The problem this site poses is one of mixed chemistry: aliphatic side chains and tyrosines lie among charged residues and exposed loop backbone, so a binder has to cover the greasy parts without leaving the polar ones unpartnered. The target is a gluconate 2-dehydrogenase subunit 3 family protein from Chloroflexota, possibly just one domain of it.

Target sequence: MKTLSKTNSDTLAVIADLIIPREGTLPSPTDINIVEHIDDSISRTPRLIRLFVEGLKDIEGKDFLILKEKEQIDFLEKYESSHNLFFNELIRHTYNGYYTNPMVIKAIGMTGLPPQPTGYDLEQGENFKLLEKVRDRGQIWRNP

The starting binder, a helical miniprotein of 86 residues: SDEELRELAEEFLKEAEEEIEEFPDDEDAPVFERILEDFGVDTLVKIFKAILRRSPFISKETLIESFPELFKLLLIKLADEEIRSR

Predicted starting complex, target first:
Amino acid sequence: MKTLSKTNSDTLAVIADLIIPREGTLPSPTDINIVEHIDDSISRTPRLIRLFVEGLKDIEGKDFLILKEKEQIDFLEKYESSHNLFFNELIRHTYNGYYTNPMVIKAIGMTGLPPQPTGYDLEQGENFKLLEKVRDRGQIWRNP
Amino acid sequence: SDEELRELAEEFLKEAEEEIEEFPDDEDAPVFERILEDFGVDTLVKIFKAILRRSPFISKETLIESFPELFKLLLIKLADEEIRSR
């Protein structure tokens, strides 16, 4: 991990899988390495790094990981109301990472892509430059 | 609710087309236009419904607020993969 500690990563993984639970053949966020995606996506933005590290540490300090799943869900529902800024960024980055993953896109039937090559190689090169440029400019074009 | 999602999808597709028109000489513009034609309103509504269904304890408003950025990232991701697969 570039930015998140091991404890931060473990906490984030549990939260992500509660937010988007595995459903039938649809993978969970941890099945598609969502924590690595989020770590990479925040790594160049100091404000996001602080927001995630401090937010995850706050949740860890409230014994979130020891709670039963139902209690974890209740905790997050209350957390959304009281810590809106961090929670909104958490949702945004988790959903952006999950629902743009090629395996997820295919599983949901959002087709328009040619068939993927046999997909054992998860290291596809860097997409973060394209995403950052579009995010910064509010445009959908990638840099040539 | 179904009608609300259709209106959102139509708005997003219109905004995406307008953004493509701002860069008419971009070599990737035809790829984005093709992807937008394949999407259509019905496809976007299906995607939005799937997202809302899977996360029932997250507020509907929080999820819907994320849709504009998610749609843009989706288009970029699909275009990038089509370009690389050529």

All structures and effects on binding here come from computed models of the complex, not from measurement. Each variant is built on, and compared with, the best design so far, the incumbent.

The first edit is R54Q, on the binder's third helix. The arginine hydrogen-bonds to the target's Y98 and P21 backbone, forms a salt bridge with its E23 and lies against its L26. In silico, affinity declines relative to the incumbent, and the edit is dropped. The glutamine variant has no convincing docked position. Shorter and uncharged, it presumably cannot maintain that network, at least in this starting design.

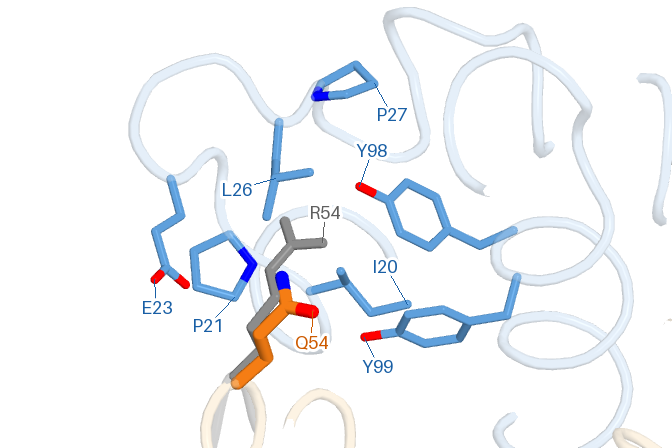
R54Q, overlaid on the earlier pose, near target P21, E23, L26 and Y98, with the old side chain gray, the new one orange and target residues blue. These views use one predicted model apiece and draw its polar contacts as dashes; only those that persist from model to model count as bonds in the text.

S66N alters a serine on the binder's fourth helix that has no persistent contact. With this edit the binder is predicted to bind better, and it becomes the incumbent. Asparagine rests against target R92 and hydrogen-bonds to target N96, while the pose shifts and binder R54 stops packing on target E23. The amide probably reaches a partner that the short hydroxyl could not.

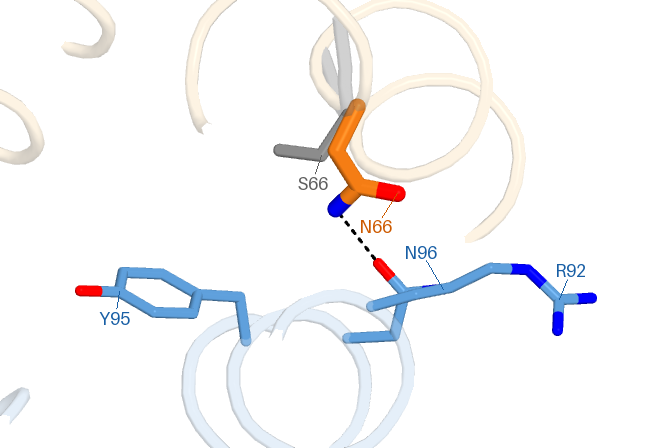
S66N with target R92, Y95 and N96.

L63D replaces a fourth-helix leucine that leans on target Y95. Predicted affinity decreases, so leucine stays. Aspartate still touches the tyrosine and even hydrogen-bonds to it, but the binder moves, its I58 leaving target I19 and F87 and its S59 releasing target E80. One hydrogen bond seems poor payment for putting a charge into a nonpolar contact.

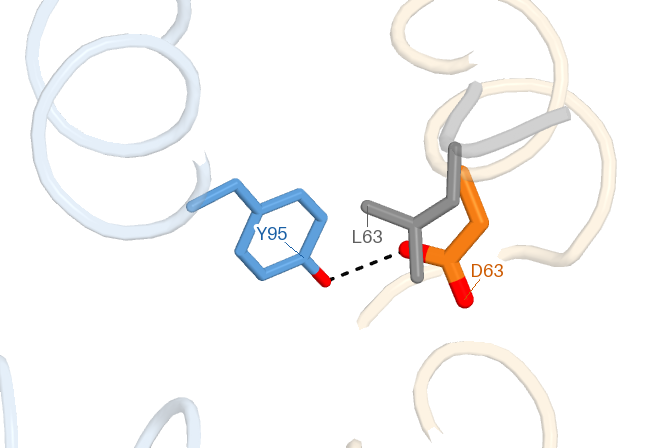
L63D beside target Y95, with the old binder overlaid on the new pose.

S59A/L70Q changes both a binder loop serine that hydrogen-bonds to target E80 and a fourth-helix leucine that sits on target Y99. This binder falls far short of the incumbent in the model and is discarded. No reliable pose emerges. A hydroxyl and a hydrophobic contact disappear together, and either loss, or both, could be responsible.

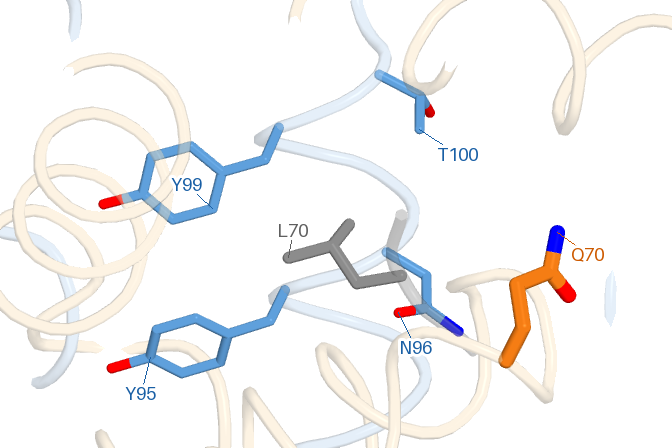
L70Q, overlaid on the earlier pose, near target Y95, N96, Y99 and T100.

A50T enlarges a third-helix alanine with no regular partner on the target. From what the model says, it likely enhances binding, and it is carried forward. Threonine only grazes target L26, Y99 and I108, and binder L74 leaves target M110 as the pose adjusts. The branched side chain may fill a little spare room, though such light contacts hardly explain the gain.

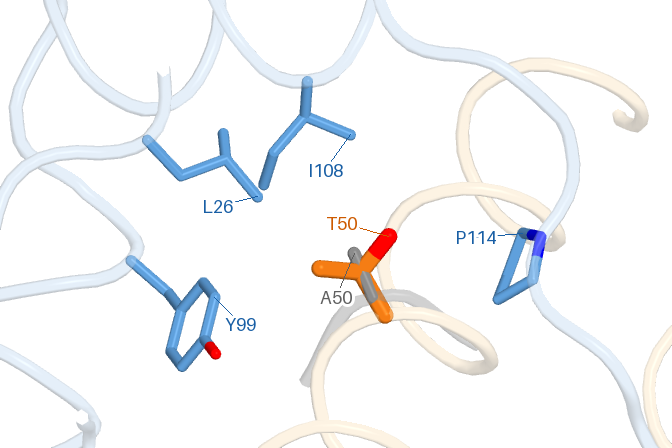
A50T among target L26, Y99 and I108, with the old binder overlaid on the new pose.

In R54M/K60L, the binder's arginine is by now hydrogen-bonded to target Y98 and the backbone of P21 and P27, and also touches L26; the fourth-helix lysine has no lasting contact. Computed affinity drops steeply, and neither edit is kept. The model cannot place this binder with confidence. Methionine's inability to donate side-chain hydrogen bonds is the natural suspect, but K60L is not tested separately.

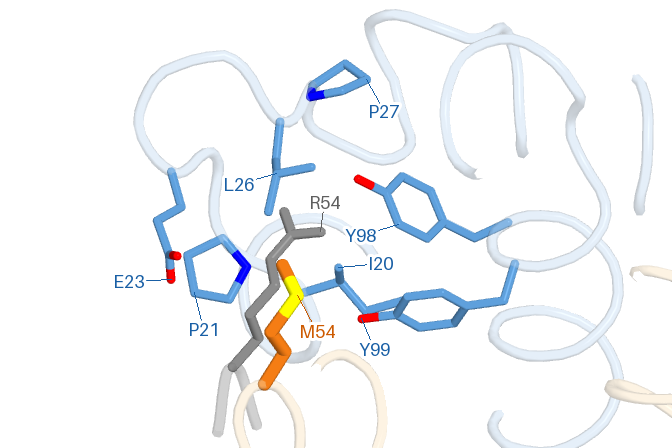
R54M, overlaid on the earlier pose, near target P21, L26, P27 and Y98.

S55D falls in the loop after the binder's third helix, where serine hydrogen-bonds to the target's I19 backbone and Y95 and nestles against that tyrosine. If this edit is made, the binder is expected to bind far worse, so the incumbent stands. No well-defined complex results. Serine probably donates to a backbone carbonyl here, whereas a carboxylate is bulkier, cannot donate and would repel that oxygen.

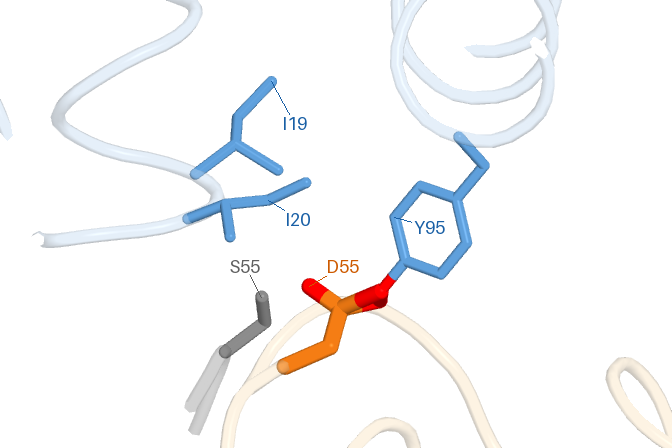
S55D with target I19, I20 and Y95.

I47F changes a third-helix isoleucine that now just brushes target I108. The prediction is that affinity increases, and the variant takes over as incumbent. The ring settles against target Y99, I108 and M110. With the accompanying shift, binder I76 meets target V134 and binder T62 leaves target I91. Phenylalanine appears to cover a hydrophobic patch that isoleucine could scarcely reach.

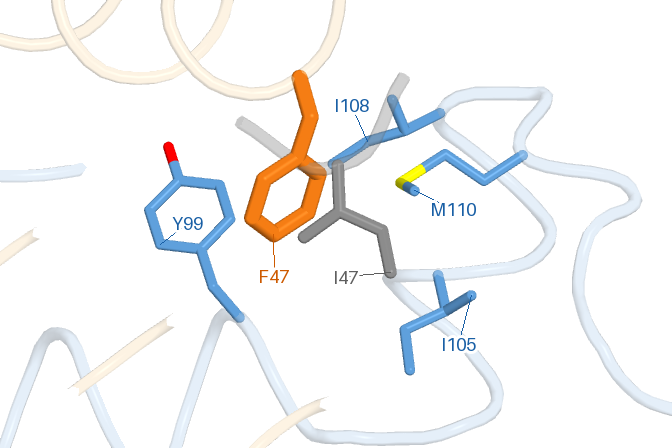
I47F with target Y99, I105, I108 and M110.

I58F makes the same substitution in the binder's loop, where isoleucine fits against target I19, F87 and I91. The resulting binder is predicted to underperform the incumbent badly and is set aside. The ring trades all three partners for target Y95, the pose moves, and binder S59 loses its bond to target E80. Unlike position 47, this spot seems to have been full already.

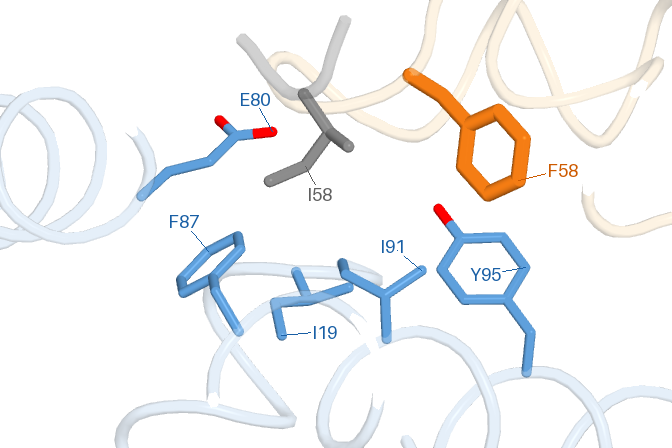
I58F with target I19, E80, F87, I91 and Y95.

L74A trims a fourth-helix leucine in contact with target I105. The model indicates greatly diminished binding, and leucine is retained. Alanine makes only glancing contact with target T100, and the displaced binder loses loop contacts with target I19, E80 and Y95. The leucine's bulk may therefore help seat the whole binder.

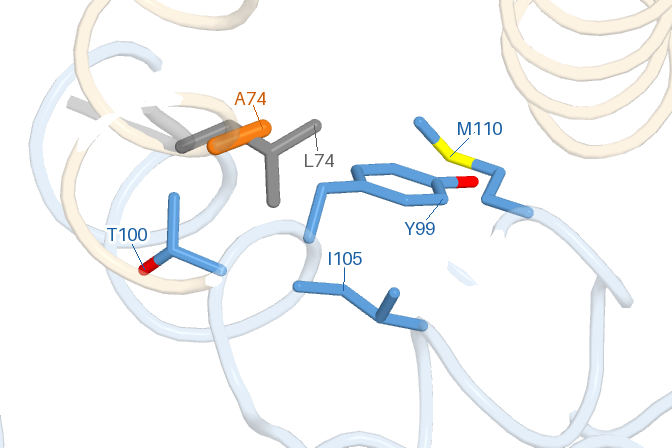
L74A with target Y99, T100, I105 and M110.

F12L/E82I edits the binder's first and fourth helices, at two residues that have no consistent target contact. In silico, affinity improves over the incumbent, and both edits are adopted. L12 remains off the interface, I82 lightly touches target Y120 and L122, and binder T62 regains target I91. Isoleucine may suit those nonpolar neighbours better than glutamate, but the contacts are thin and the credit cannot be divided.

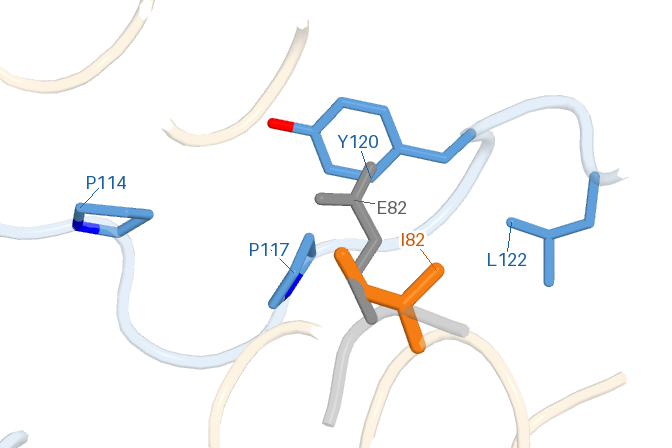
E82I with target P114, P117, Y120 and L122.

P56G/P68Y replaces two binder prolines, one in the loop and one in the fourth helix, neither in steady contact with the target. With these edits, binding is predicted to be much worse, and both prolines stay. Y68 and binder A16 pick up target W141, but binder S55 loses its hold on target I19 and Y95. Glycine may loosen the loop next to that serine, although Y68 could also be pulling the binder out of register.

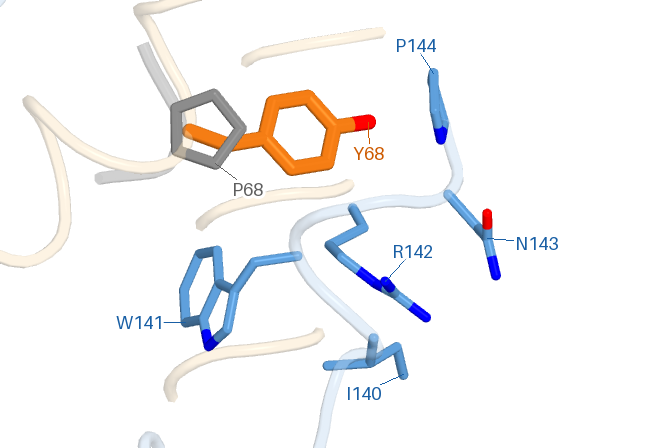
P68Y with target I140, W141 and R142.

R54Q is now made on the current incumbent, whose arginine still engages target L26, Y98 and the P21 and P27 backbone. This time affinity is expected to stay about where it is, and the arginine is kept. In a shifted pose, glutamine touches target L26 and Y99 and hydrogen-bonds to the latter, while binder S55 loses its bond to target I19. The edits accumulated since the first attempt may make the binder less dependent on arginine.

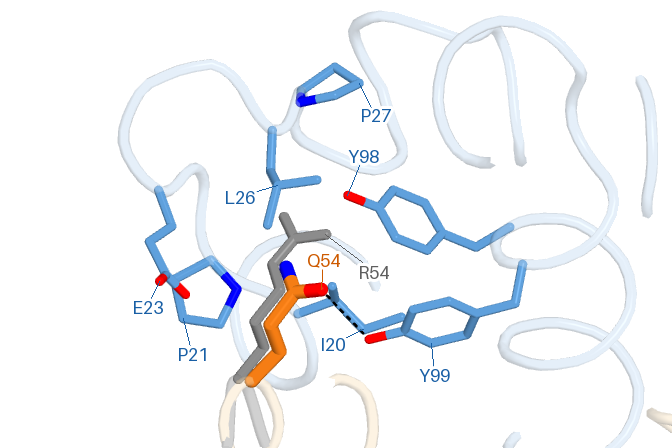
R54Q with target P21, L26, P27, Y98 and Y99.

L63F puts an aromatic ring in place of the binder leucine resting on target Y95. This binder trails the incumbent by a wide margin in the prediction and is not kept. Phenylalanine contacts both target I91 and Y95, but binder S55 no longer packs against Y95 and binder T50 leaves target I108. Taken with L63D, this suggests a space that wants a nonpolar side chain of about leucine's size.

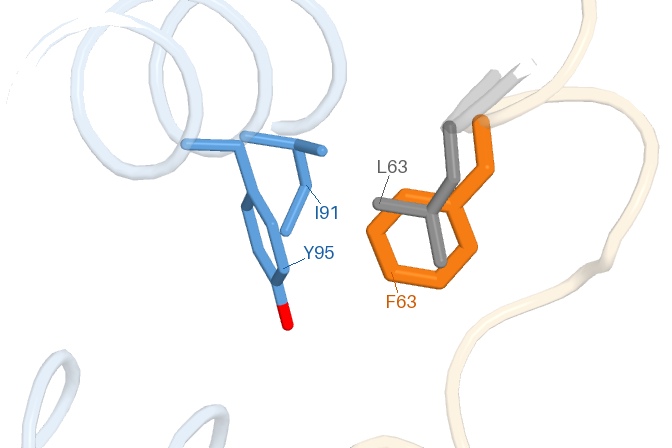
L63F with target I91 and Y95.

I58F is also tried on this background, where the binder's isoleucine touches target I19, E80, F87 and I91. According to the model it likely diminishes binding, and isoleucine remains. The ring keeps I19 and F87 but not the other two, and binder S55 loses its bond to the target backbone. The penalty is smaller than before, yet crowding is again the plausible cause.

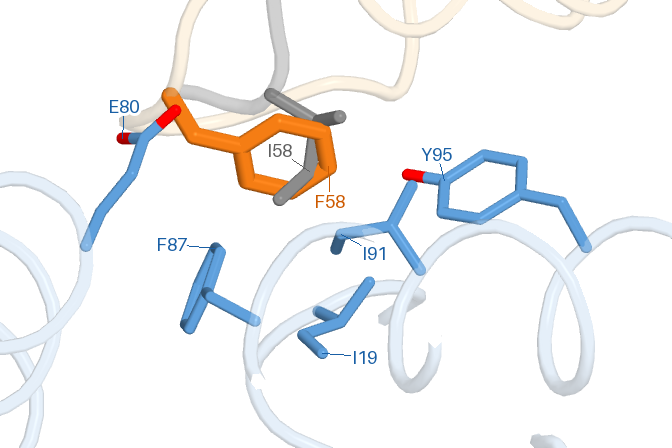
I58F with target I19, E80, F87, I91 and Y95.

L8I/F57Q combines a first-helix leucine that is off the interface with a binder loop phenylalanine lying against target L18, I19, I73, L76 and E77. Computed affinity is roughly on par with the incumbent, which stays. I8 makes no stable contact, while Q57 touches target I19 and hydrogen-bonds to the backbone of L18 and I19. Those bonds may compensate for the lost aromatic packing.

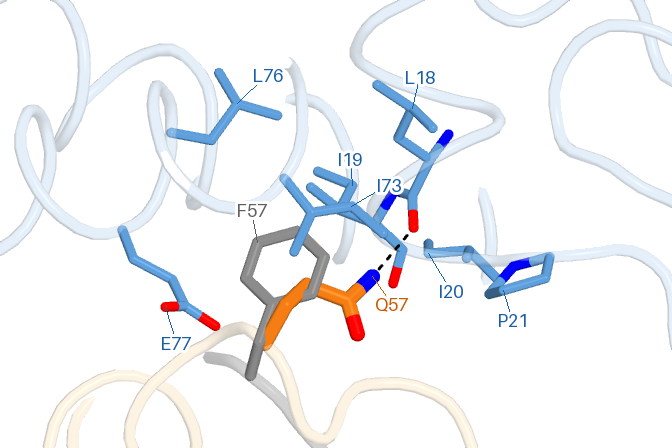
F57Q with target L18, I19, I73, L76 and E77.

E27N/F32Y changes a binder loop glutamate that skims target E123 and N127, and a second-helix phenylalanine set against target L130 and L131. The binder is expected to bind about equally well, and the pair is not adopted. N27 still skims E123, and Y32 contacts target F128 and L131. One aromatic ring apparently serves much like another here.

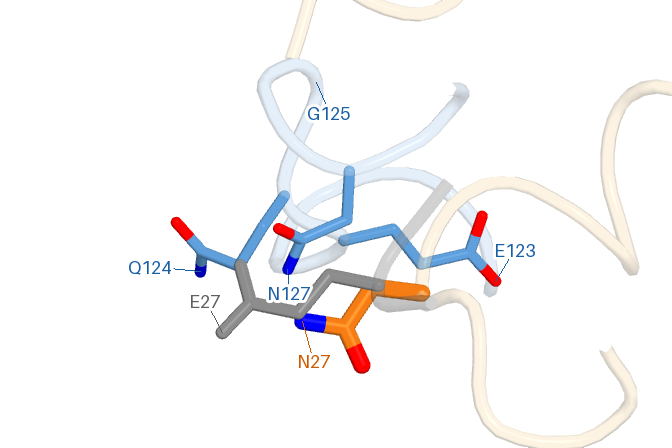
E27N with target E123, Q124, G125 and N127.

F23E puts a charge in place of a binder loop phenylalanine that lies on target L130 and K133. Predicted affinity essentially stays put, so the incumbent is unchanged. The glutamate finds no steady partner, even with that lysine nearby, and binder F32 and I76 leave target L130 and L131 as the pose shifts. This part of the interface seems to contribute little.

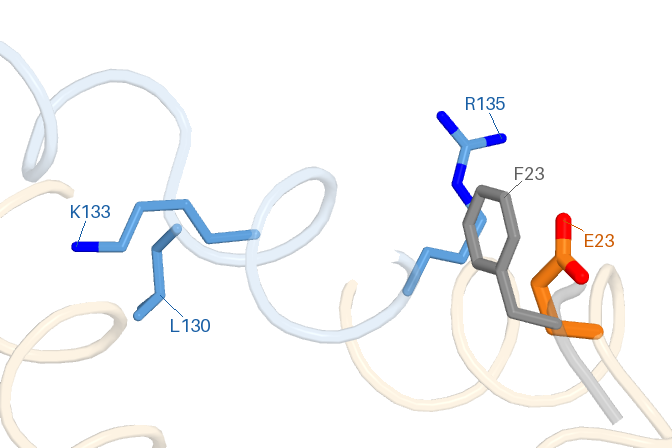
F23E with target L130, K133 and R135.

F47N/R86H replaces the binder's ring on target Y99 and I108, together with its terminal arginine, which lies along target G119, Y120 and L122 and hydrogen-bonds to the Y120 backbone. The model puts this binder far behind the incumbent, and it is discarded. It docks differently, with N47 hydrogen-bonded to target Y99 and H86 disengaged. Losing the ring would fit the earlier gain from I47F, but the arginine may matter too.

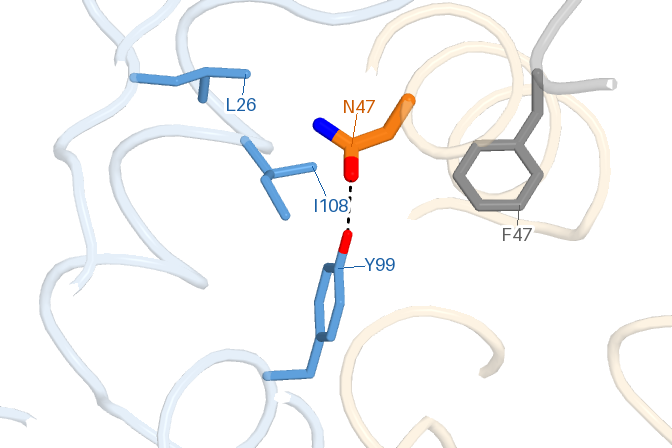
F47N near target L26, Y99 and I108, with the old binder overlaid on the new pose.

The best design overall is thus the F12L/E82I variant, carrying F12L/I47F/A50T/S66N/E82I relative to the start. Its interface is confidently modelled, and it is predicted to bind far better than the starting binder.

Final sequence: SDEELRELAEELLKEAEEEIEEFPDDEDAPVFERILEDFGVDTLVKFFKTILRRSPFISKETLIENFPELFKLLLIKLADEIIRSR

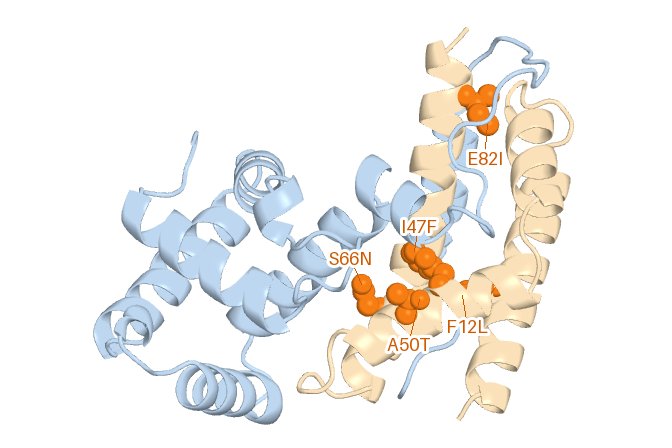
The whole final complex, with the target pale blue, the binder pale orange and side chains that differ from the start as orange spheres.

What the predictions favor against this target is closely sized hydrophobic packing, supported by a few neutral hydrogen-bonding groups. On the binder, that means phenylalanine at 47 and threonine at 50 toward target Y99 and I108, isoleucine at 58 against target I19, F87 and I91, leucine at 63 on target Y95, and leucine at 74 on target I105. The preferred polar groups are serine at 55, for the target's I19 backbone and Y95, and asparagine at 66, for its N96.

Arginine is the safer choice at binder position 54, though glutamine matches it in the later background. Binder S59, L70, R86 and the prolines at 56 and 68 look worth keeping, on the weaker evidence of paired edits. Position 23 tolerates a charge, and 27, 32 and 57 accept the substitutions tried in pairs. The models argue against aspartate at 55 or 63, phenylalanine at 58 or 63, and alanine at 74, and against any new contact bought by unseating the binder's loop from 55 to 59.